Side-chain changes in a nanobody designed against acyl carrier protein

The target was an acyl carrier protein from Enterobacteriaceae: MPPSLAEVIHLIRSRCDGAPGFITTETRLVSGLGFCSDDMEELLHEAEWRFGVRFPSDENALRELFTLRPHEYLLTPQESQPLSPAWVLCRLRGAPLPVQADISVGDFFRGLTALCLKGGEM

The starting binder was a 118-residue nanobody: QGQLVESGGGLVQPGGSLRLSCADAGDTFSISVMAWYRQAPGKERELVARIYPSGYIKYADFVKGRFTISRDNAKSTLYLQMNSLKPEDTAMYYCARDEPPDPDLKYWGQGTRVTVSA

The predicted pose of the binder on its target:
Amino acid sequence: MPPSLAEVIHLIRSRCDGAPGFITTETRLVSGLGFCSDDMEELLHEAEWRFGVRFPSDENALRELFTLRPHEYLLTPQESQPLSPAWVLCRLRGAPLPVQADISVGDFFRGLTALCLKGGEM
Amino acid sequence: QGQLVESGGGLVQPGGSLRLSCADAGDTFSISVMAWYRQAPGKERELVARIYPSGYIKYADFVKGRFTISRDNAKSTLYLQMNSLKPEDTAMYYCARDEPPDPDLKYWGQGTRVTVSA
Repeated sequence: MPPSLAEVIHLIRSRCDGAPGFITTETRLVSGLGFCSDDMEELLHEAEWRFGVRFPSDENALRELFTLRPHEYLLTPQESQPLSPAWVLCRLRGAPLPVQADISVGDFFRGLTALCLKGGEM
Repeated sequence: QGQLVESGGGLVQPGGSLRLSCADAGDTFSISVMAWYRQAPGKERELVARIYPSGYIKYADFVKGRFTISRDNAKSTLYLQMNSLKPEDTAMYYCARDEPPDPDLKYWGQGTRVTVSA
């Protein structure tokens, strides 16, 4: 069964340091709540445990799930670091540099809900 | 259930090692998220490591590869191997189990004391 938004906010709150304030669908996980990539990875694993889903481990599949841009990296922050292979390649081609994805609570909720519905079709 | 029992604490010199154990007498160990927390005098309880039924492990930043969390589902026992111990690791160490599906419902052991001093 797909989660409610309240359940998703509760899950996100459980993985924040301290006692975060008001959380909405517009709250950003990285810039708003201070999630690093380790926190993002744990959040995905906890959602798998709680809702019985499996997130793709591939960054391209994660980009599709969360509607990310090609240069955004959700779980592999080393790809967004200066002098990483992806960073160097983008620099040499004059392409947009890789960045850490900073999805909203709403983005996470939509992606998780889509994943839950897809699992129910199987 | 308050059926978590920690053991393995003690007094150890800096640089030494200890292995903590947590026996879970409950029947949900294998499907539960398990964790170690610690609390030094005058400080808030803080996460040391968390291990998911999938095998995924989250370590606190201060661990820096010195500790290893593991679980043995056949024995319903959680472990924490602590190496390269420092005086700042002195604390009560608590075993915790997250009760599915409620993330707010956490069961704690009584704790085992670790003291690191020369």

The site was largely helical, comprising acidic target residues (D38, D39, E41, E42, E46) alongside H10, R15, H45, W49 and R50. Numbering is sequential along each chain rather than by an antibody scheme, and both chains have an R50. All structures and binding outcomes described here were computed, not measured.

1. R50H and Y56N altered the binder's CDR2, where R50 formed a salt bridge with target E42 and Y56 lay against target E41, E42 and H45. The predicted outcome was a large loss of binding relative to the starting design. No reliable pose emerged, and the effects of the two shorter side chains could not be separated.

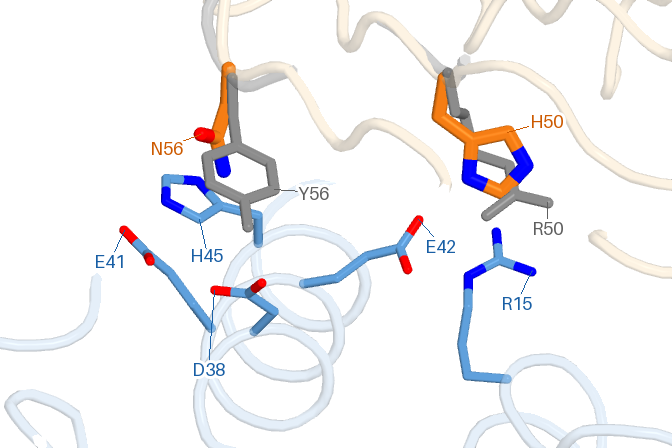
R50H and Y56N overlaid on the earlier pose, with old side chains gray, new ones orange, and target R15, E41, E42 and H45 blue. In every panel, a dashed line is a polar contact in that particular model; the text goes by what most predictions agree on, which may be fewer bonds.

2. K58N replaced a CDR2 lysine that touched target D38 and formed salt bridges with D39 and E42. The mutant was predicted to be strongly affinity-lowering. Its placement was uncertain, but a short, neutral asparagine probably could not replace the charge pairing with this acidic cluster.

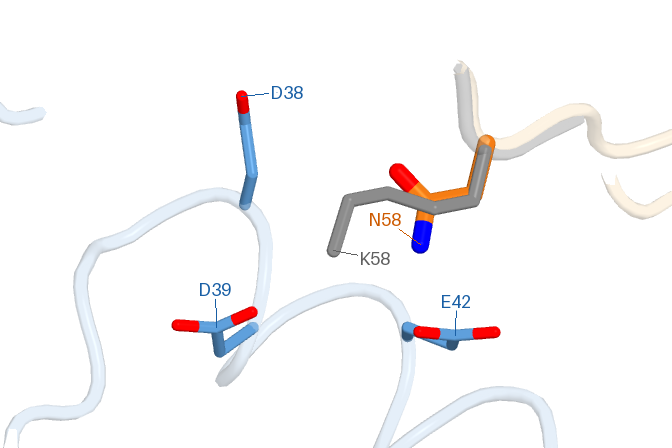
K58N on the earlier pose, near target D38, D39 and E42.

3. K58R exchanged the same lysine, which bridged target D39 and E42, for arginine. So edited, the binder was expected to bind more strongly, and it became the working design. Arginine kept both salt bridges and the D38 contact. The contacts alone did not explain the gain, although the broad guanidinium group may have engaged the carboxylates with better geometry.

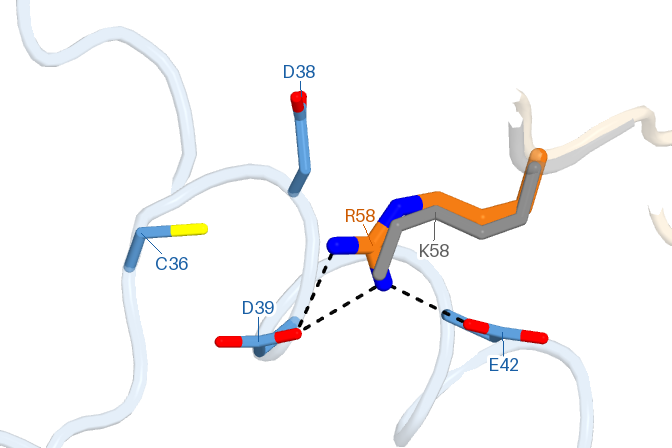
K58R beside target C36, D38, D39 and E42.

4. Y52F removed the hydroxyl from a CDR2 tyrosine that hydrogen-bonded to target R15 and E42 and rested against E42, H45 and E46. In the prediction, this seemed to hurt binding badly. No dependable complex was obtained. Because phenylalanine retained the ring, the hydroxyl's hydrogen bonds were the likely missing element.

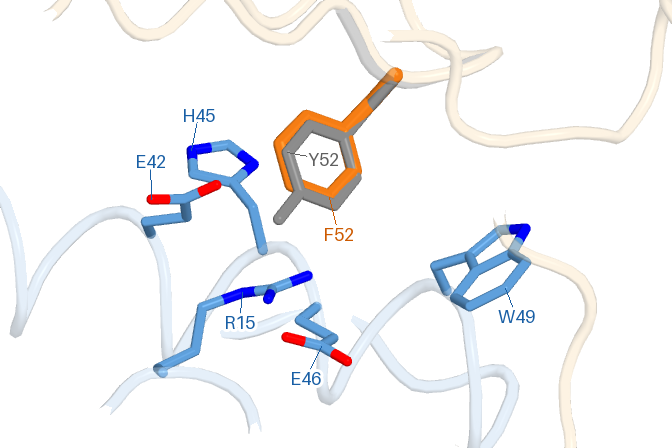
Y52F on the earlier pose, among target R15, E42, H45 and E46.

5. Y52N and R58H replaced that tyrosine and the binder arginine paired with target D39 and E42. The computed result was a large loss of binding, with no clear binding geometry. Asparagine probably lacked the reach of tyrosine, and histidine is short and mostly neutral, so either change could have been responsible.

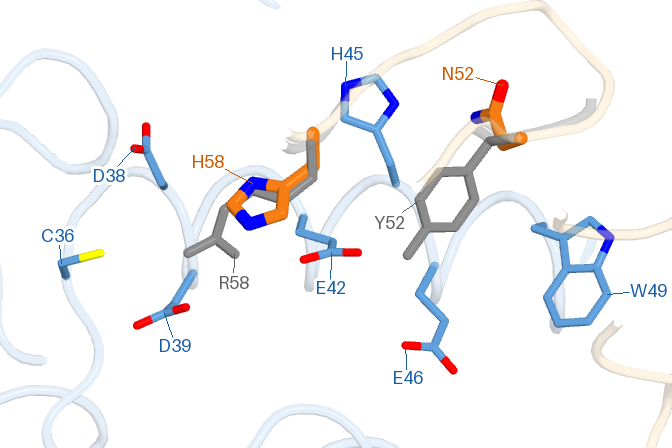
Y52N and R58H on the earlier pose, near target D39, E42, H45 and E46.

6. P103L changed a CDR3 proline that sat against target H10 and R50. The mutant was modelled as sharply affinity-lowering and could not be placed reliably. Proline restricts the backbone, so leucine may have loosened the loop or been too bulky for the space.

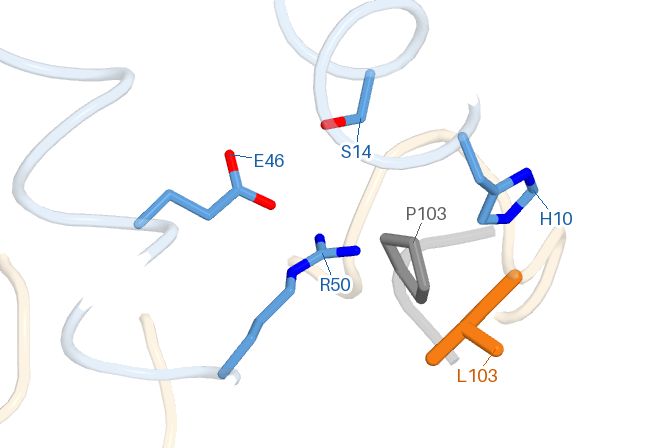
P103L on the earlier pose, near target H10, S14, E46 and R50.

7. Y56F and P103I altered the binder tyrosine lying along target E41, E42 and H45 and the proline next to target H10 and R50. With both changes, the binder was predicted to bind far less strongly. Its pose was unresolved, and the pairing left the role of the Y56 hydroxyl unknown.

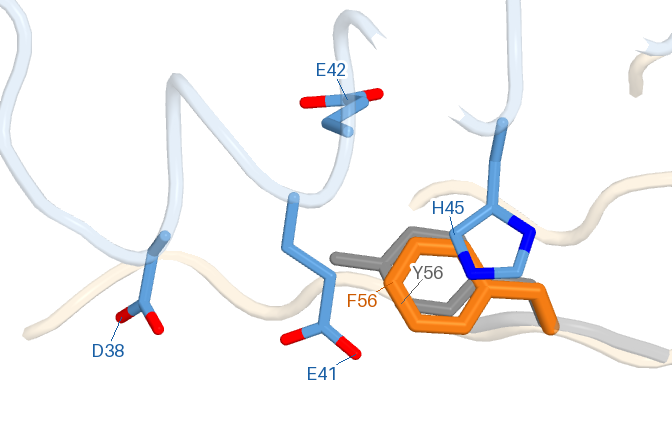
Y56F on the earlier pose, beside target E41, E42 and H45.

8. P103I alone replaced the binder proline contacting target H10 and R50. It appeared to damage predicted binding severely, leaving no trustworthy pose. This change was therefore sufficient for a loss like that of mutant 7. As with leucine, hydrophobic bulk seemed a poor substitute for proline's compact, rigid ring.

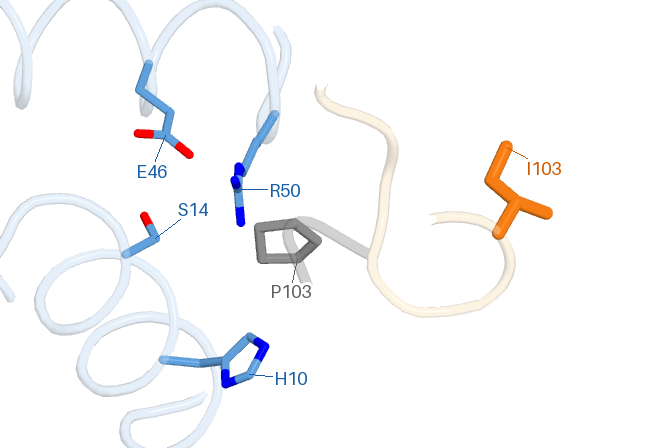
P103I on the earlier pose, near target H10, S14, E46 and R50.

9. Y56I put a branched aliphatic side chain in place of the binder ring covering target E41, E42 and H45. The outcome was a large drop in computed binding. No convincing complex formed in the model, possibly because isoleucine could not span the helix surface as a flat tyrosine did.

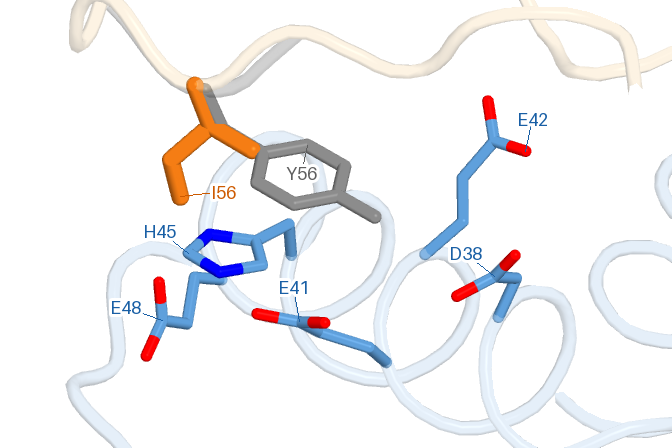
Y56I on the earlier pose, beside target E41, E42, H45 and E48.

10. E99D and P101Y changed CDR3, where E99 had no stable target contact and P101 only grazed target R50. The mutant was predicted to be affinity-enhancing, and both changes joined K58R in the working design. D99 made a backbone hydrogen bond to target R50, which Y101 still only brushed. Binder D98 settled against target W49, while binder P100 and P103 lost their packing on target W49 and R50, respectively. This suggested a small rearrangement of the loop, for which neither change could be credited alone.

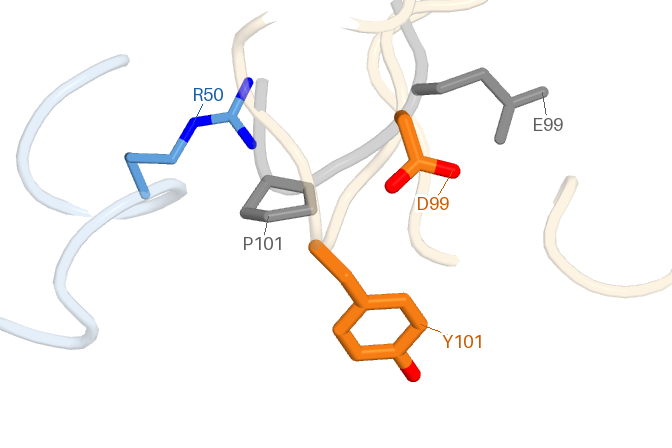
E99D and P101Y beside target R50.

11. Y52K substituted lysine for the binder tyrosine hydrogen-bonded to target R15 and E42. The edited binder was expected to bind much more weakly, and its position was undetermined. Despite the nearby glutamates, positive charge apparently could not stand in for a hydroxyl held on a rigid ring, and target R15 may have repelled it.

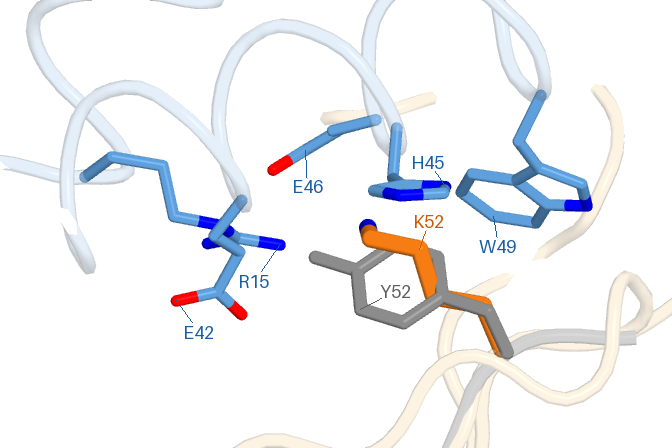
Y52K on the earlier pose, among target R15, E42, H45 and E46.

12. R58H and D98W replaced the binder arginine engaging target D38, D39 and E42 and the aspartate against target W49. The pair seemed very harmful to modelled binding. H58 touched only E42, with both salt bridges gone, while W98 still met W49. Binder D99 lost its backbone bond to target R50, although binder S54 gained a hydrogen bond to target H45. Lost charge pairing was a plausible cause, consistent with K58N, but tryptophan may also have contributed.

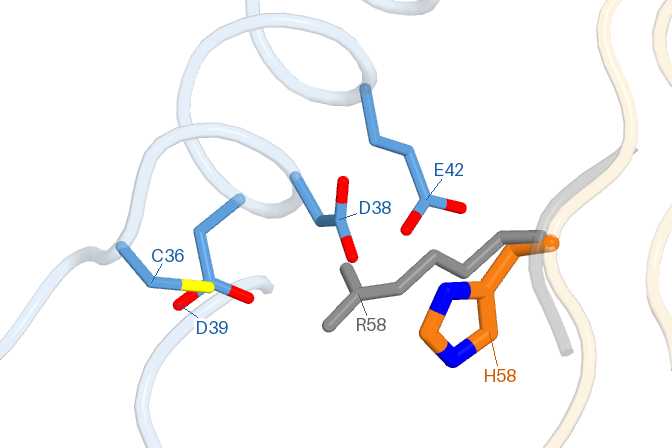
R58H beside target C36, D38, D39 and E42.

13. D98K reversed the charge of the CDR3 residue resting on target W49. A large loss of binding was predicted, without a credible pose. D98 had formed a salt bridge with target R15 in the starting design, so lysine here may have brought like charges together.

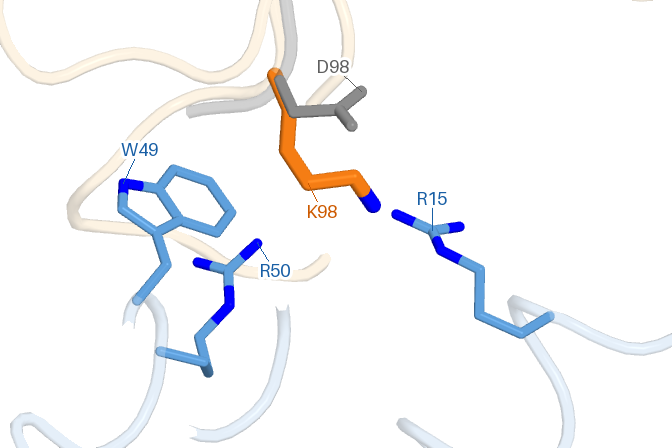
D98K on the earlier pose, near target R15, W49 and R50.

14. R50H alone replaced the binder arginine that paired with target E42 and lay against the like-charged target R15. The mutant was computed to be strongly affinity-lowering, and no reliable arrangement was found. The salt bridge probably outweighed any repulsion from R15. This change was also enough to account for the result of mutant 1.

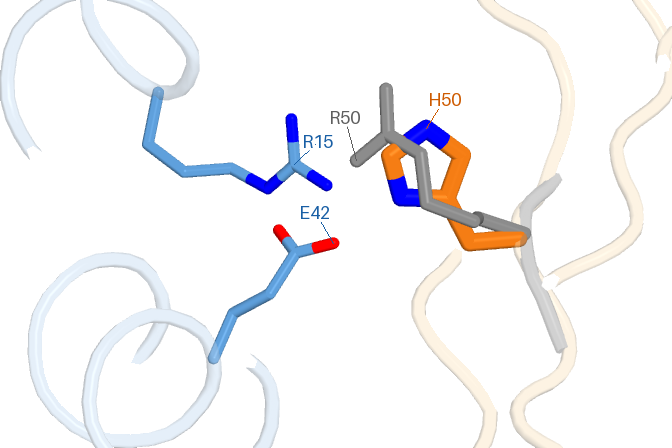
Binder R50H on the earlier pose, near target R15 and E42.

15. Y101N changed the CDR3 tyrosine that lightly touched target R50. With asparagine there, the binder was expected to bind about as strongly, and the working design was retained. N101 made the same marginal contact. Among other shifts, binder P100 regained its packing on target W49 and binder Y52 lost its hydrogen bond to target R15. The gain in mutant 10 thus probably owed more to D99 or to removing the proline than to the aromatic ring.

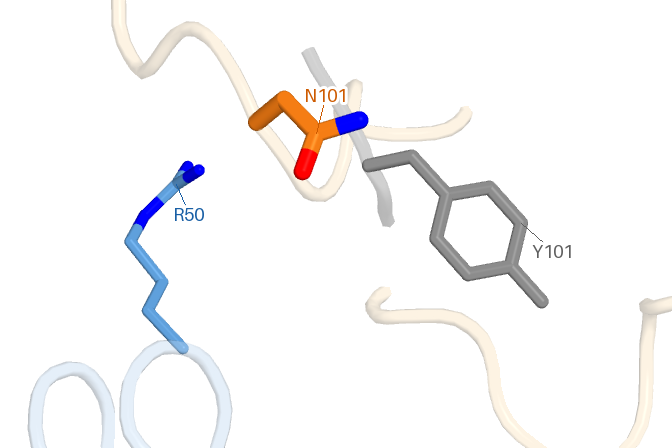
Y101N beside target R50.

16. S32V and D98Y altered a CDR1 serine that skimmed target W49 and the CDR3 aspartate packed against it. The pair seemed binding-neutral in the prediction and was not carried forward. Both new side chains lay against W49, and binder P103 reached target L11 and S14, but binder Y52 lost its bond to target R15. The added packing may merely have offset that loss.

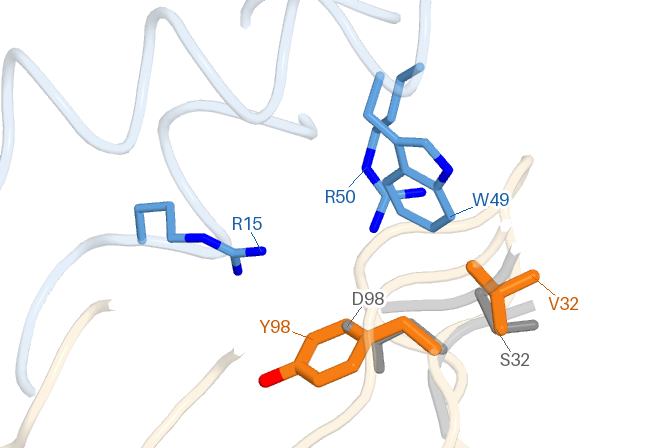
S32V and D98Y near target R15, W49 and R50.

17. D98Y and P100R replaced the binder aspartate on target W49 and a proline with a backbone hydrogen bond to target R50. The outcome was no real change in predicted binding, so the working design stood. Y98 kept the W49 contact. R100 preserved the backbone bond, packed against W49 and hydrogen-bonded to its main chain. These extra contacts brought no evident benefit, perhaps because ordering a flexible arginine carried a cost.

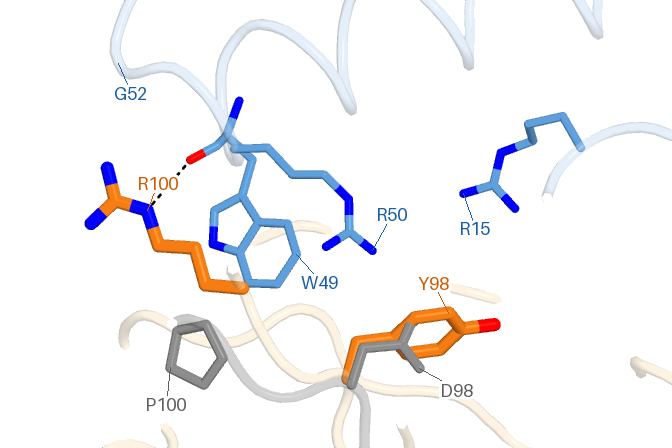
D98Y and P100R near target R15, W49, R50 and G52.

18. Y56N and P103Q placed amides at the binder tyrosine covering target E41, E42 and H45 and at the proline that now only skirted target H10 and R50. The mutant was predicted to be severely affinity-lowering and had no well-defined pose. Lost ring packing, a looser CDR3 or both could have been the cause.

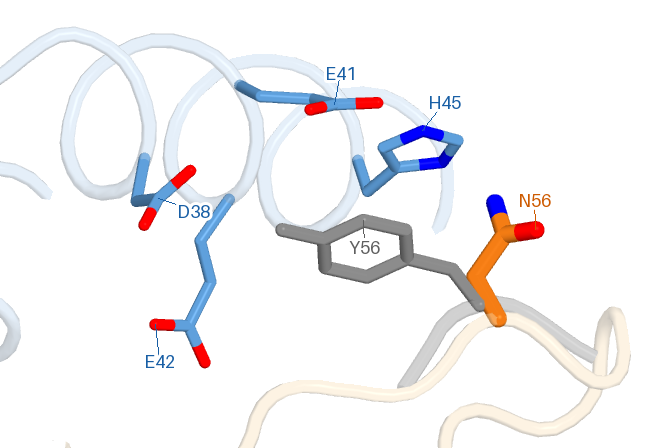
Y56N on the earlier pose, beside target E41, E42 and H45.

The best design was mutant 10, carrying K58R, E99D and P101Y. Its interface was modelled with confidence, and its predicted binding was far better than that of the starting design.

Its sequence was: QGQLVESGGGLVQPGGSLRLSCADAGDTFSISVMAWYRQAPGKERELVARIYPSGYIRYADFVKGRFTISRDNAKSTLYLQMNSLKPEDTAMYYCARDDPYDPDLKYWGQGTRVTVSA

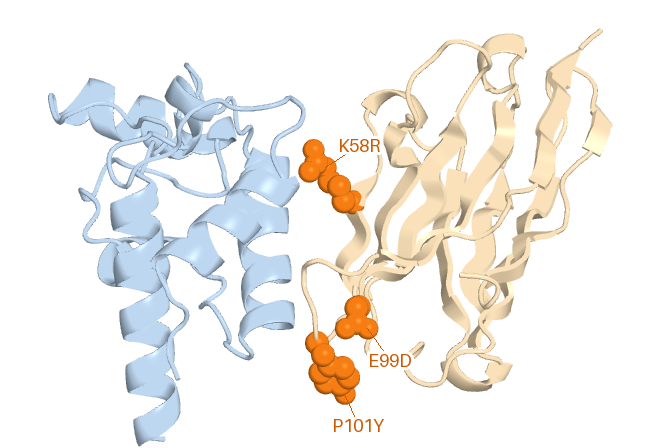
The final complex, with the target pale blue, the binder pale orange and the side chains that differ from the start as orange spheres.

Overall, the predictions favored a CDR2 matched to the acidic helical surface around target E42. This meant long, positive side chains at binder positions 50 and 58, with arginine preferred to lysine at 58. It also meant tyrosine at 52, apparently for its hydroxyl, and tyrosine at 56, probably for its broad ring. Binder I31, V33, P53 and D98 contacted target W49, although the first three were never varied. In CDR3, the favored loop combined D99, a residue other than proline at 101, and P103, with backbone bonds to target R50 and a hydrogen bond from binder D104 to target H10.

The predictions disfavored short, neutral replacements at binder positions 50 and 58, every tested replacement of Y52, isoleucine at 56, lysine at 98 and larger aliphatic residues at 103. Tyrosine at 98 was tolerated in both pairings, but extra packing around target W49 gave no predicted advantage.